# Shaping a minibinder interface against RimM

The starting design was a 65-residue minibinder, a long N-terminal loop followed by two helices, modelled against the ribosome maturation factor RimM.

Target sequence: MEKDMEKLRLGKVTAAVGLKGELRVYPYTDYKEKFEEIDYVLIDERRFPIEKVRYMKDMAVLKLSGIDDRTGAEGYKGKELFIFRKDAPPLPEDTYYVKYLIGLDVLDEEGKRVGRLKEVMLYEAHDIYMIEPDDGEKPFPVPAVEEFIKEVDLEKKVIIVRLIEGLREL

Starting binder sequence: RVHYPDDMEGAALEFGGKPVEEATPEQRARWREALEMLIRMFRPRASNPRYRRYLENYEAALALL

Predicted structure:
Amino acid sequence: MEKDMEKLRLGKVTAAVGLKGELRVYPYTDYKEKFEEIDYVLIDERRFPIEKVRYMKDMAVLKLSGIDDRTGAEGYKGKELFIFRKDAPPLPEDTYYVKYLIGLDVLDEEGKRVGRLKEVMLYEAHDIYMIEPDDGEKPFPVPAVEEFIKEVDLEKKVIIVRLIEGLREL
Amino acid sequence: RVHYPDDMEGAALEFGGKPVEEATPEQRARWREALEMLIRMFRPRASNPRYRRYLENYEAALALL
């Protein structure tokens, strides 16, 4: 229910392009081709169907229904584009947007609450989850690999971790 | 797995979606502490090849800070 109303940030309008209302957009996602896989964007809570998508270097150029000339398009410079989460293309298995992981409840393998996910350190080898314990102790790191991150359930807002001896003794 | 939009810089550490080069001194200190905790945890266990690889990764990441 709540996830159906949640929005994903897709990118930011940087300029009007041409005379027919196209918007140049800096994409925030790894998969800028996602604009070809979705039917609309939200700007200021308003829904704009996507009519055409093309690409310029690292930018997307969108023609949106209802924005039909340069003057109209100029009014959207600086605005961010969103989509409701339910309408976004699925990510690959075991792949998550960091924003949806932050704040999840962290439990151990026996179901005992450990704390909450505070941060994700992104690194090419593997990510590191920073867990903020409930008891007021310092956040501690857990490698985001299969041995230690046993389950991520975005619907239940829970992460199951395997804690090894010594991780929290600092 | 976690995805973010731009990893062209390779080993960049991100904090809230920003490259490590844009991190404040406070953010850098927090990341350094986390990596140091992991290094301390895995160094005694480096006889395990998988944990040795983790250790090497964390030492490399720390060098970027």

The binder's loop ran past the target's Asp94, Val98, Leu122 and Tyr123. Its first helix lay across a hydrophobic surface that included Met121, Ile128, Met130, Pro141 and Pro143, while its second met Tyr123, His126 and Glu147. Residues numbered above 65 always belong to the target; lower numbers belong to the binder unless stated otherwise.

All structures and effects here were computed rather than measured. Each variant was built on the best design so far, the incumbent, and compared with it.

## The loop and the edges of the helices

The first variant combined L13A, E14D and Y58F. In the loop, Leu13 had rested on the target's Tyr123 and Glu14 on Leu122; in the second helix, Tyr58 had touched Ile128 and hydrogen-bonded to His126. Grafting these mutations onto the starting design left its predicted grip about the same, and they were not kept. The binder shifted, Asp14 met Tyr123 near the like-charged Glu124, and Phe58 lay against His126 and Pro143. New contacts from Asn57 and Ala61 may have offset the lost hydrogen bond.

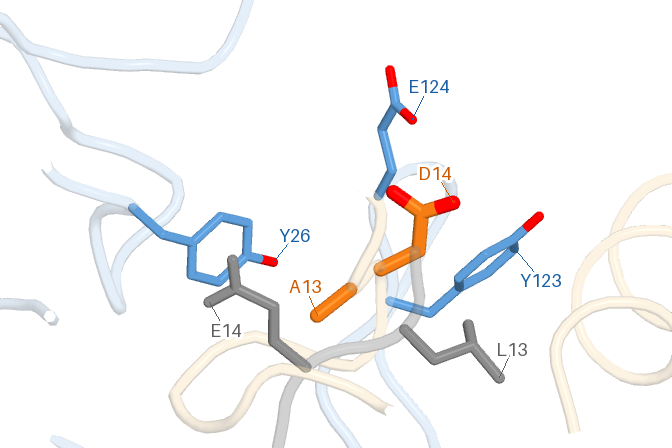
E14D and L13A near the target's Tyr26, Tyr123 and Glu124, with old side chains gray, new ones orange and target residues blue. Throughout, dashed lines are the polar contacts of just the one model drawn; a bond that most other predictions lack is treated as absent in the text.

R30I and A34S altered the first helix, where Arg30 had formed a salt bridge with Glu119 and Ala34 had sat against Met130 and Pro141. The pair was expected to weaken the complex. Ile30 found no lasting partner, whereas Ser34 kept alanine's neighbours. Losing the charge pair and placing a hydroxyl on a nonpolar surface could both have contributed.

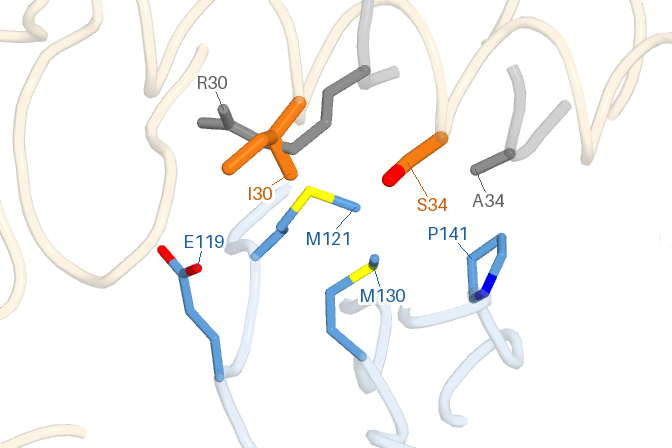
A34S and R30I with the target's Glu119, Met121, Met130 and Pro141.

Next came E33D, A34K and R40K. Glu33 had paired with Lys138, Ala34 had met Met130 and Pro141, and Arg40 had only grazed Leu170. With these in place, the target was predicted to be engaged less well. Lys34 reached Glu119 and Lys40 touched Leu170, but Asp33, one methylene shorter than glutamate, lost its salt bridge. Trp31 also left Met121, suggesting that the helix had been unseated.

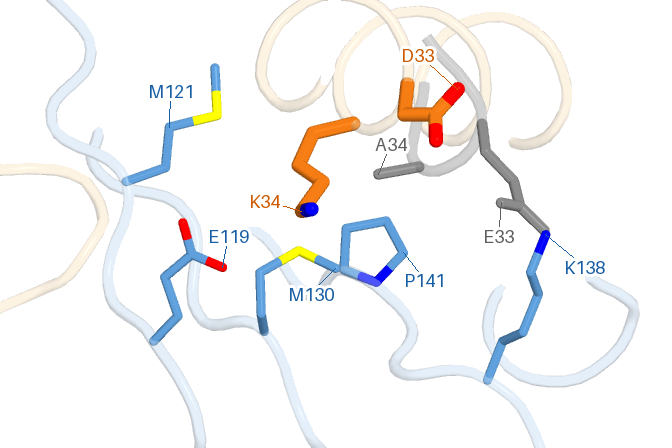
A34K and E33D with the target's Glu119, Met130, Lys138 and Pro141.

Y4R, M8Q and E9P all fell in the loop. Tyr4 had brushed the target's Asp30, and Met8 and Glu9 had lacked consistent partners. This form of the binder gripped more tightly in the model and became the incumbent. Arg4 formed a salt bridge with Asp127, touched Leu122 and made a backbone hydrogen bond to the target's Thr29. Pro9 met the target's Tyr26, while Gln8 stayed free. The new charge pair and a stiffer loop were both plausible, inseparable causes.

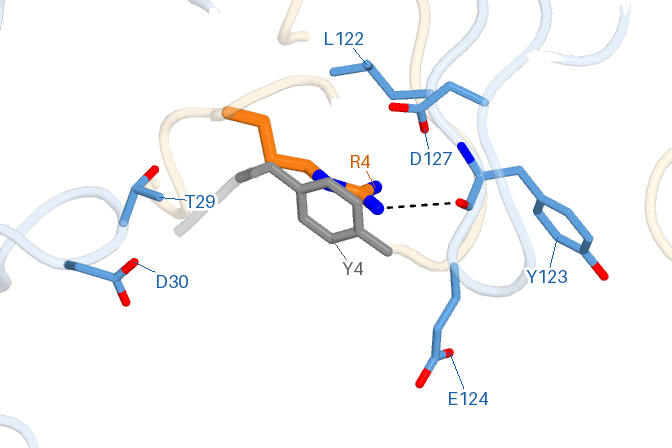
Y4R among the target's Thr29, Asp30, Leu122 and Asp127.

## The hydrophobic face and its rim

L35S, L38E and R40K changed the middle of the first helix. Leu35 had covered Met121, Leu38 had nestled among Ile128, Pro141 and Pro143, and Arg40 had made no regular contact. Relative to the incumbent, predicted binding deteriorated sharply. Ser35 hydrogen-bonded to Tyr123 and Lys40 reached Leu170, but Glu38 lost Ile128 and lay against the two prolines. A carboxylate is costly to bury on such a surface, and both leucines were probably missed.

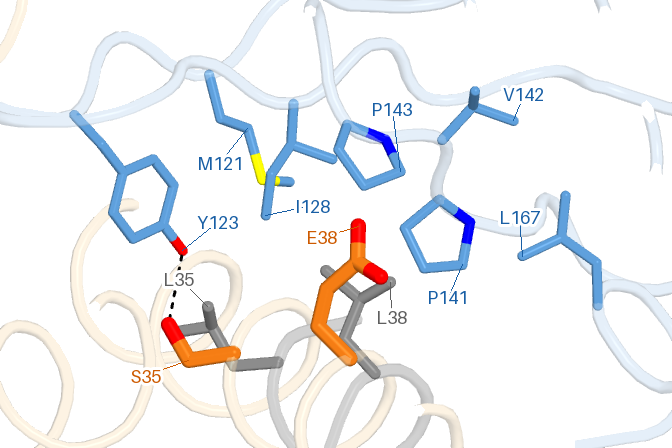
L38E and L35S with the target's Met121, Tyr123, Ile128, Pro141 and Pro143.

Another variant carried L13R, Y51F and A61N. Leu13 had touched Met121 and Tyr123, Tyr51 had hydrogen-bonded to Glu147, and Ala61 had rested on Tyr123. Modelled with the target, it appeared to be a weaker binder. Arg13 only skimmed Glu124, Phe51 lay against Phe148, and Asn61 hydrogen-bonded to Tyr123. The loop's backbone bond from Glu14 to Leu122 disappeared, so a displaced loop may have outweighed the new bond.

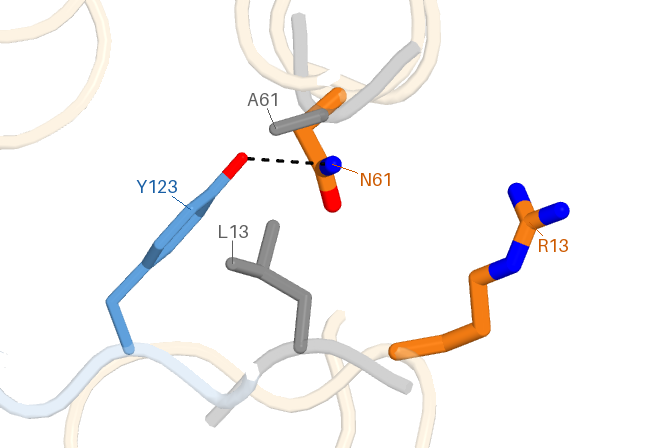
L13R and A61N near the target's Tyr123.

V2T, E33G and A34F replaced a valine that touched Val98, Leu122 and Asp127, the glutamate paired with Lys138, and the alanine over Met130 and Pro141. Adding them to the incumbent greatly loosened its computed grip. Thr2 hydrogen-bonded to Asp127 and Phe34 spread across Ile128, Pro141, Pro143 and Leu170, but the binder moved and the Lys138 salt bridge vanished. Glycine may also have destabilized the helix.

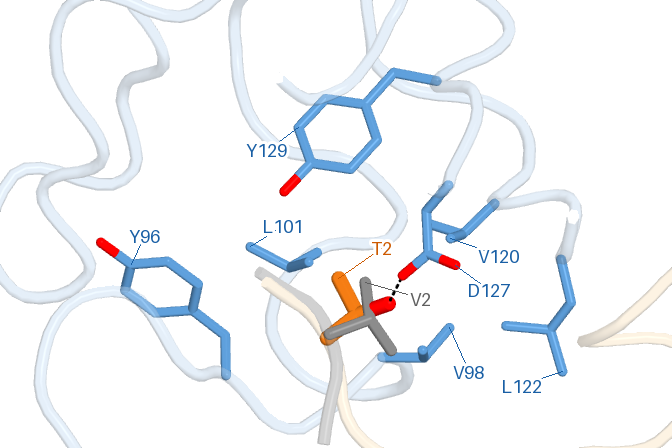
V2T with the target's Val98, Val120, Leu122 and Asp127.

E33D and A34F were then tried as a pair, again replacing the partner of Lys138 and the alanine facing Met130 and Pro141. They were expected to weaken the complex. The binder stayed in place, and Phe34 touched Met130, Pro139 and Pro141, while Asp33 again failed to reach Lys138. The extra ring contact apparently did not repay the lost salt bridge, or was itself a poor fit.

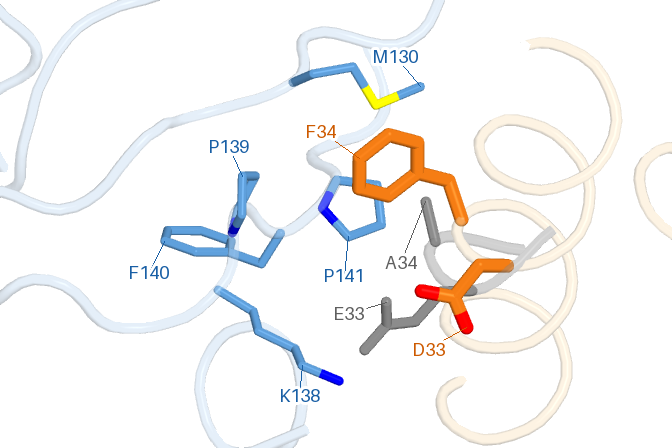
A34F and E33D with the target's Met130, Lys138, Pro139 and Pro141.

H3G, R30F and M37P spanned loop and helix. His3 had touched Leu91, Thr95 and Tyr97, among others; Arg30 had paired with Glu119; and Met37 had covered Phe140 and Pro141. With these mutations, modelled engagement of the target was poorer. Gly3 made only a backbone bond to Asp94, Phe30 lay on Glu119 and Met130 without a charge to offer, and Pro37 met Pro141 and Leu170. Proline, which cannot donate a helical hydrogen bond, probably compounded these losses.

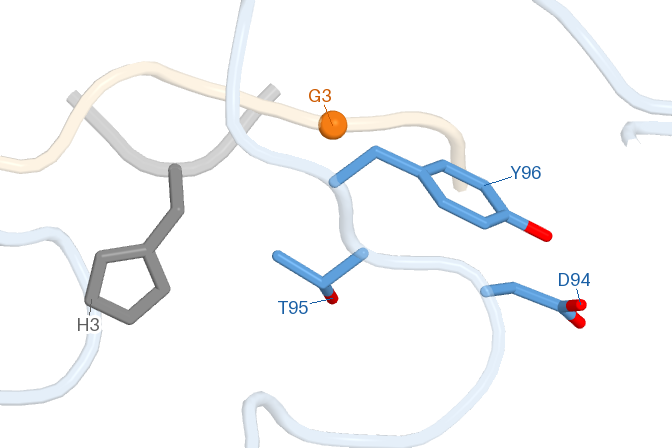
H3G beside the target's Asp94, Thr95 and Tyr96.

D6Q, F42W and L64R followed. Asp6 had grazed the target's Tyr28, Phe42 had lain against Pro143 and Phe148, and Leu64 had brushed Tyr123. This form was predicted to grip less tightly. Trp42 kept both partners and added Ile164, while Gln6 and Arg64 made only glancing contacts. Arg4 slipped off Leu122, but the contacts gave no clear explanation.

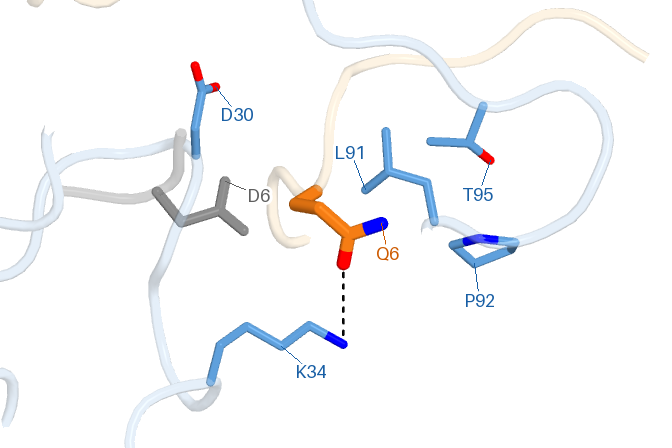
D6Q near the target's Asp30, Lys34 and Thr95.

L38F and R40E replaced the leucine among Ile128, Pro141 and Pro143 and an arginine with no regular partner. Predicted binding fell far below the incumbent's. Phe38 touched Pro141, Val142 and Pro143 but lost Ile128, and Glu40 remained unengaged. Hydrophobicity alone seemed insufficient: a flat ring may not fit where branched leucine did, although the charge reversal could also have mattered.

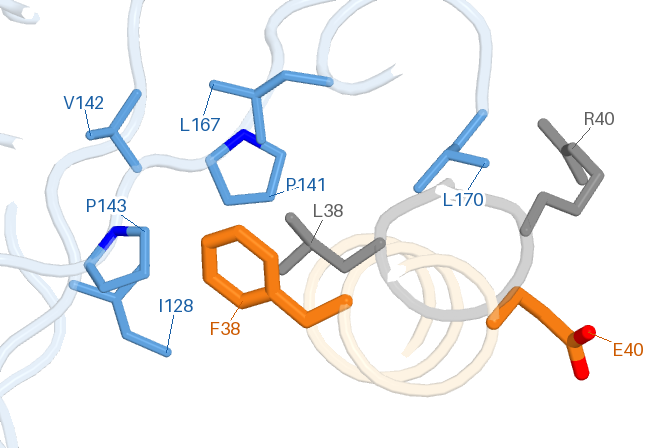
L38F and R40E with the target's Ile128, Pro141, Val142 and Pro143.

## The target's strand edge and the far end of the first helix

E14R, G16N and N57H flanked the target's stretch from Val120 to His126. Glu14 had made a backbone bond with Leu122, Gly16 had just reached Val120, and Asn57 had touched Ala125. The modelled variant was seemingly a stronger binder and became the incumbent. Arg14 kept the backbone bond. Asn16 bonded to the Val120 backbone through both its main chain and its side chain, and touched Val98, Ile102 and Glu119. His57 lay along Tyr123, Ala125 and His126, bonding to the backbone of the last. Satisfying these exposed backbone groups probably helped, though no mutation was isolated.

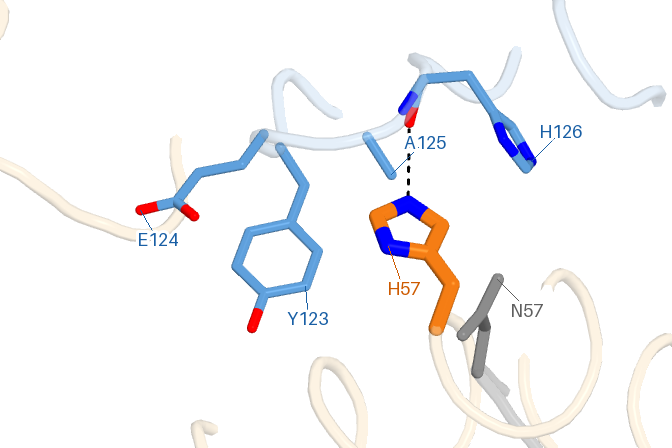
N57H against the target's Tyr123, Glu124, Ala125 and His126.

M41H and R50K replaced a methionine touching Ile164 and Leu167 and an arginine paired with Glu147. Grafting them onto the incumbent improved its predicted grip, and both were carried forward. His41 retained only Ile164, and Lys50 preserved the salt bridge. These contacts hardly explained the gain, though the helix may have settled better, since Arg30, Glu33 and Ala34 all added contacts.

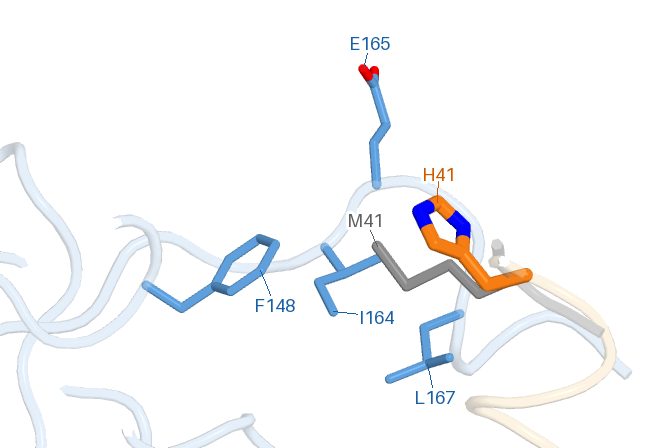
M41H with the target's Phe148, Ile164, Glu165 and Leu167.

P9V, F42L and Y58F came next. Pro9 by then had no consistent partner, Phe42 touched Phe148, and Tyr58 touched Ile128 and hydrogen-bonded to His126. The set was expected to weaken the complex severely. Val9 grazed Glu124, Leu42 lost Phe148, and Phe58 met Ile128 and Pro143 but left His126. Because Y58F had been tolerated in the first variant, the lost ring at position 42 or a more flexible loop probably shared the blame.

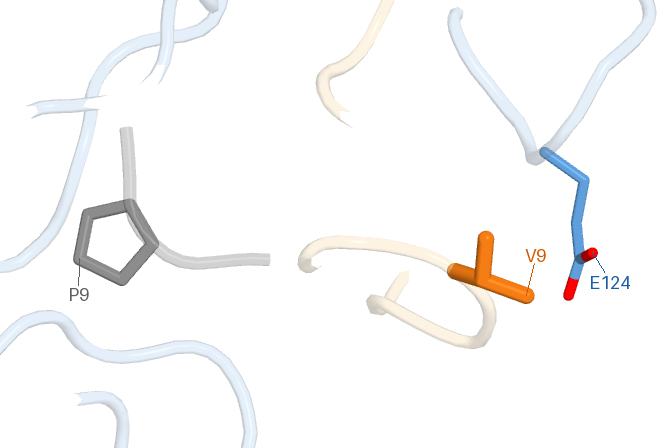
P9V near the target's Glu124.

R4F, A34L and M37I replaced an arginine now resting on Thr95, the alanine over Met130 and Pro141, and a methionine touching Pro141 and Leu167. With them, the target was engaged far less well in the model. Phe4 moved to the target's Pro27 and Thr29, Leu34 to Pro141 and Leu170, and Ile37 to Ile164, Gly166 and Leu170. The helix appeared to have slid, and Arg14 lost its backbone bond with Leu122.

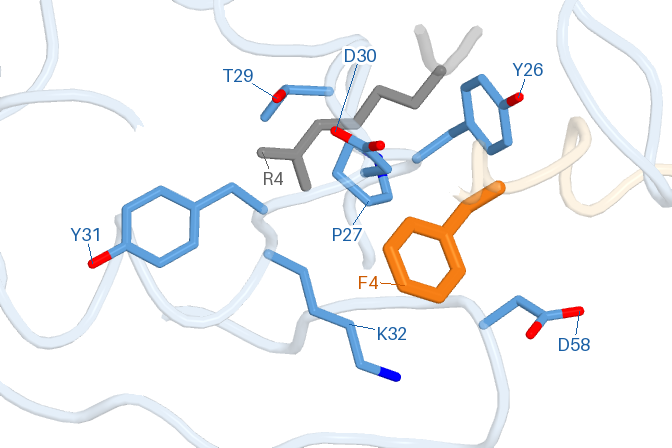
R4F near the target's Tyr26, Pro27 and Thr29.

L35E, L38Y and A61S removed the leucine on Met121, the leucine among Ile128, Pro141 and Pro143, and the alanine on Tyr123. This form was computed to grip far less tightly. It could not be placed reliably on the target, so no new contacts could be assigned. Putting polar groups at three nonpolar contacts was a likely cause.

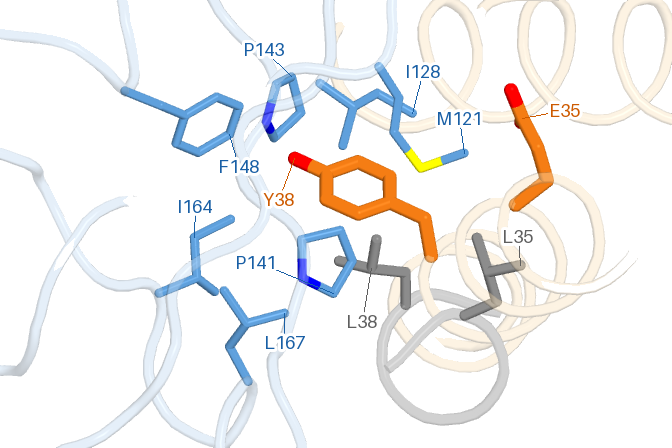
L38Y and L35E, tentatively placed, with the target's Met121, Ile128, Pro141 and Pro143.

## Loop side chains and the helix tips

F15A and L62A trimmed a phenylalanine lying on Met121 and a leucine with no regular target contact. Relative to the incumbent, predicted binding declined. Ala15 only grazed Val120, Ala62 stayed free, and Trp31 lost Glu119, Val120 and Ile128. The Phe15 ring may have braced that tryptophan as well as covering Met121.

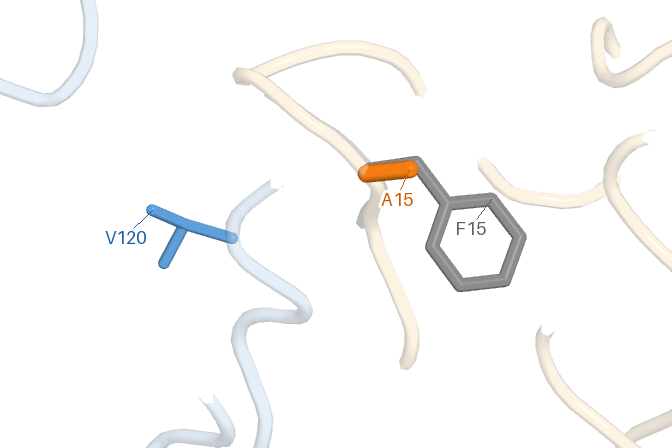
F15A beside the target's Val120.

F15A was also paired with D6P, removing the ring on Met121 and an aspartate that now touched Tyr97. In the modelled complex, this variant too seemed a weaker binder. Pro6 had no lasting partner, Ala15 again only brushed Val120, and the binder shifted. Trp31 lost the same contacts as before, which pointed to the shared F15A mutation.

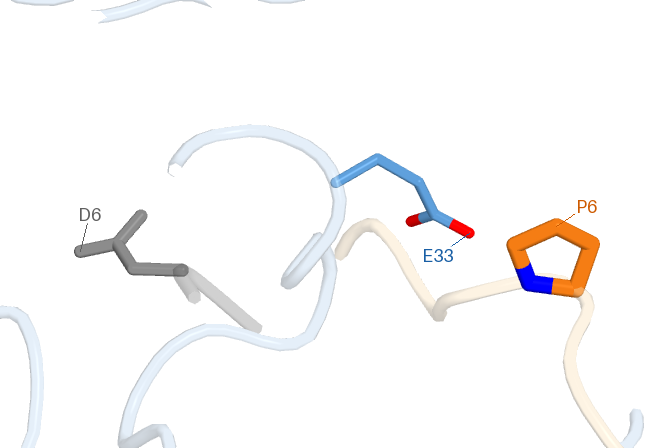
D6P near the target's Glu33.

D6E, F42Y and Y51S replaced the aspartate on Tyr97, the phenylalanine on Phe148 and the tyrosine bonded to Glu147. Adding them left the predicted grip essentially unchanged, and the incumbent stood. Glu6 touched the target's Arg9, Tyr42 grazed Phe148 and Ile164, and Ser51 made no consistent contact. The Tyr51 hydrogen bond thus seemed dispensable, perhaps because Lys50 still paired with Glu147.

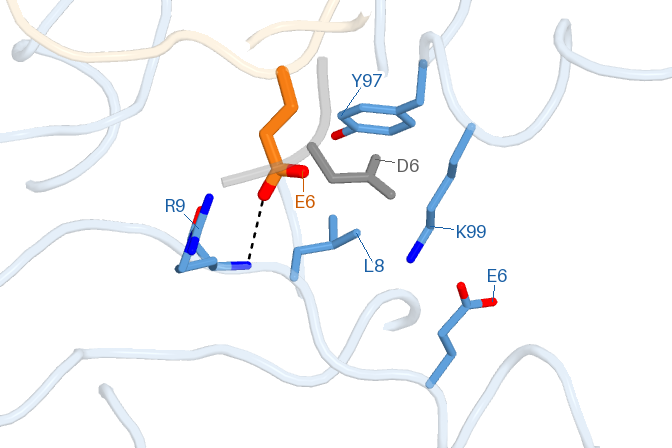
D6E with the target's Leu8, Arg9 and Tyr97.

## The final complex

The best design carried Y4R, M8Q, E9P, E14R, G16N, M41H, R50K and N57H. It was predicted to bind far better than the starting design, with a confidently modelled interface.

Final binder sequence: RVHRPDDQPGAALRFNGKPVEEATPEQRARWREALEMLIRHFRPRASNPKYRRYLEHYEAALALL

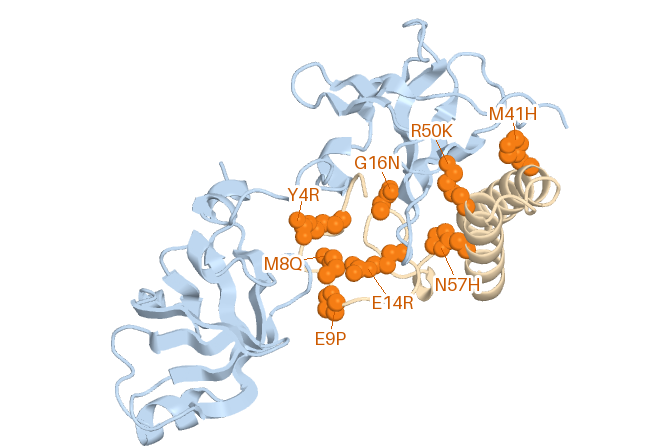
The final complex, with the target pale blue, the binder pale orange and side chains that differ from the start as orange spheres.

## What RimM wants from a binder

The predictions favored a hydrophobic first helix of closely fitting shape: leucine at position 38 against the target's Ile128, Pro141 and Pro143, leucine at 35 on Met121, and alanine at 34 over Met130 and Pro141. Trp31 lay alongside, apparently supported by Phe15. At the rim, they favored charged side chains long enough to reach their partners, with Arg30 meeting Glu119, Glu33 meeting Lys138, and a basic residue at 50 meeting Glu147.

The best model also satisfied the target's exposed backbone, through residue 14 at Leu122, Asn16 at Val120 and His57 at His126. His3 held the loop against Leu101, Asp127 and Tyr129. Phenylalanine or tyrosine served at position 42, and position 51 appeared more forgiving.

The predictions disfavored polar residues at 35, charged or aromatic ones at 38, every replacement tried at 34, loss of the Phe15 ring, broken rim salt bridges, and glycine or proline within the first helix. Since the mutations came in groups, these preferences rest on recurring patterns rather than isolated effects.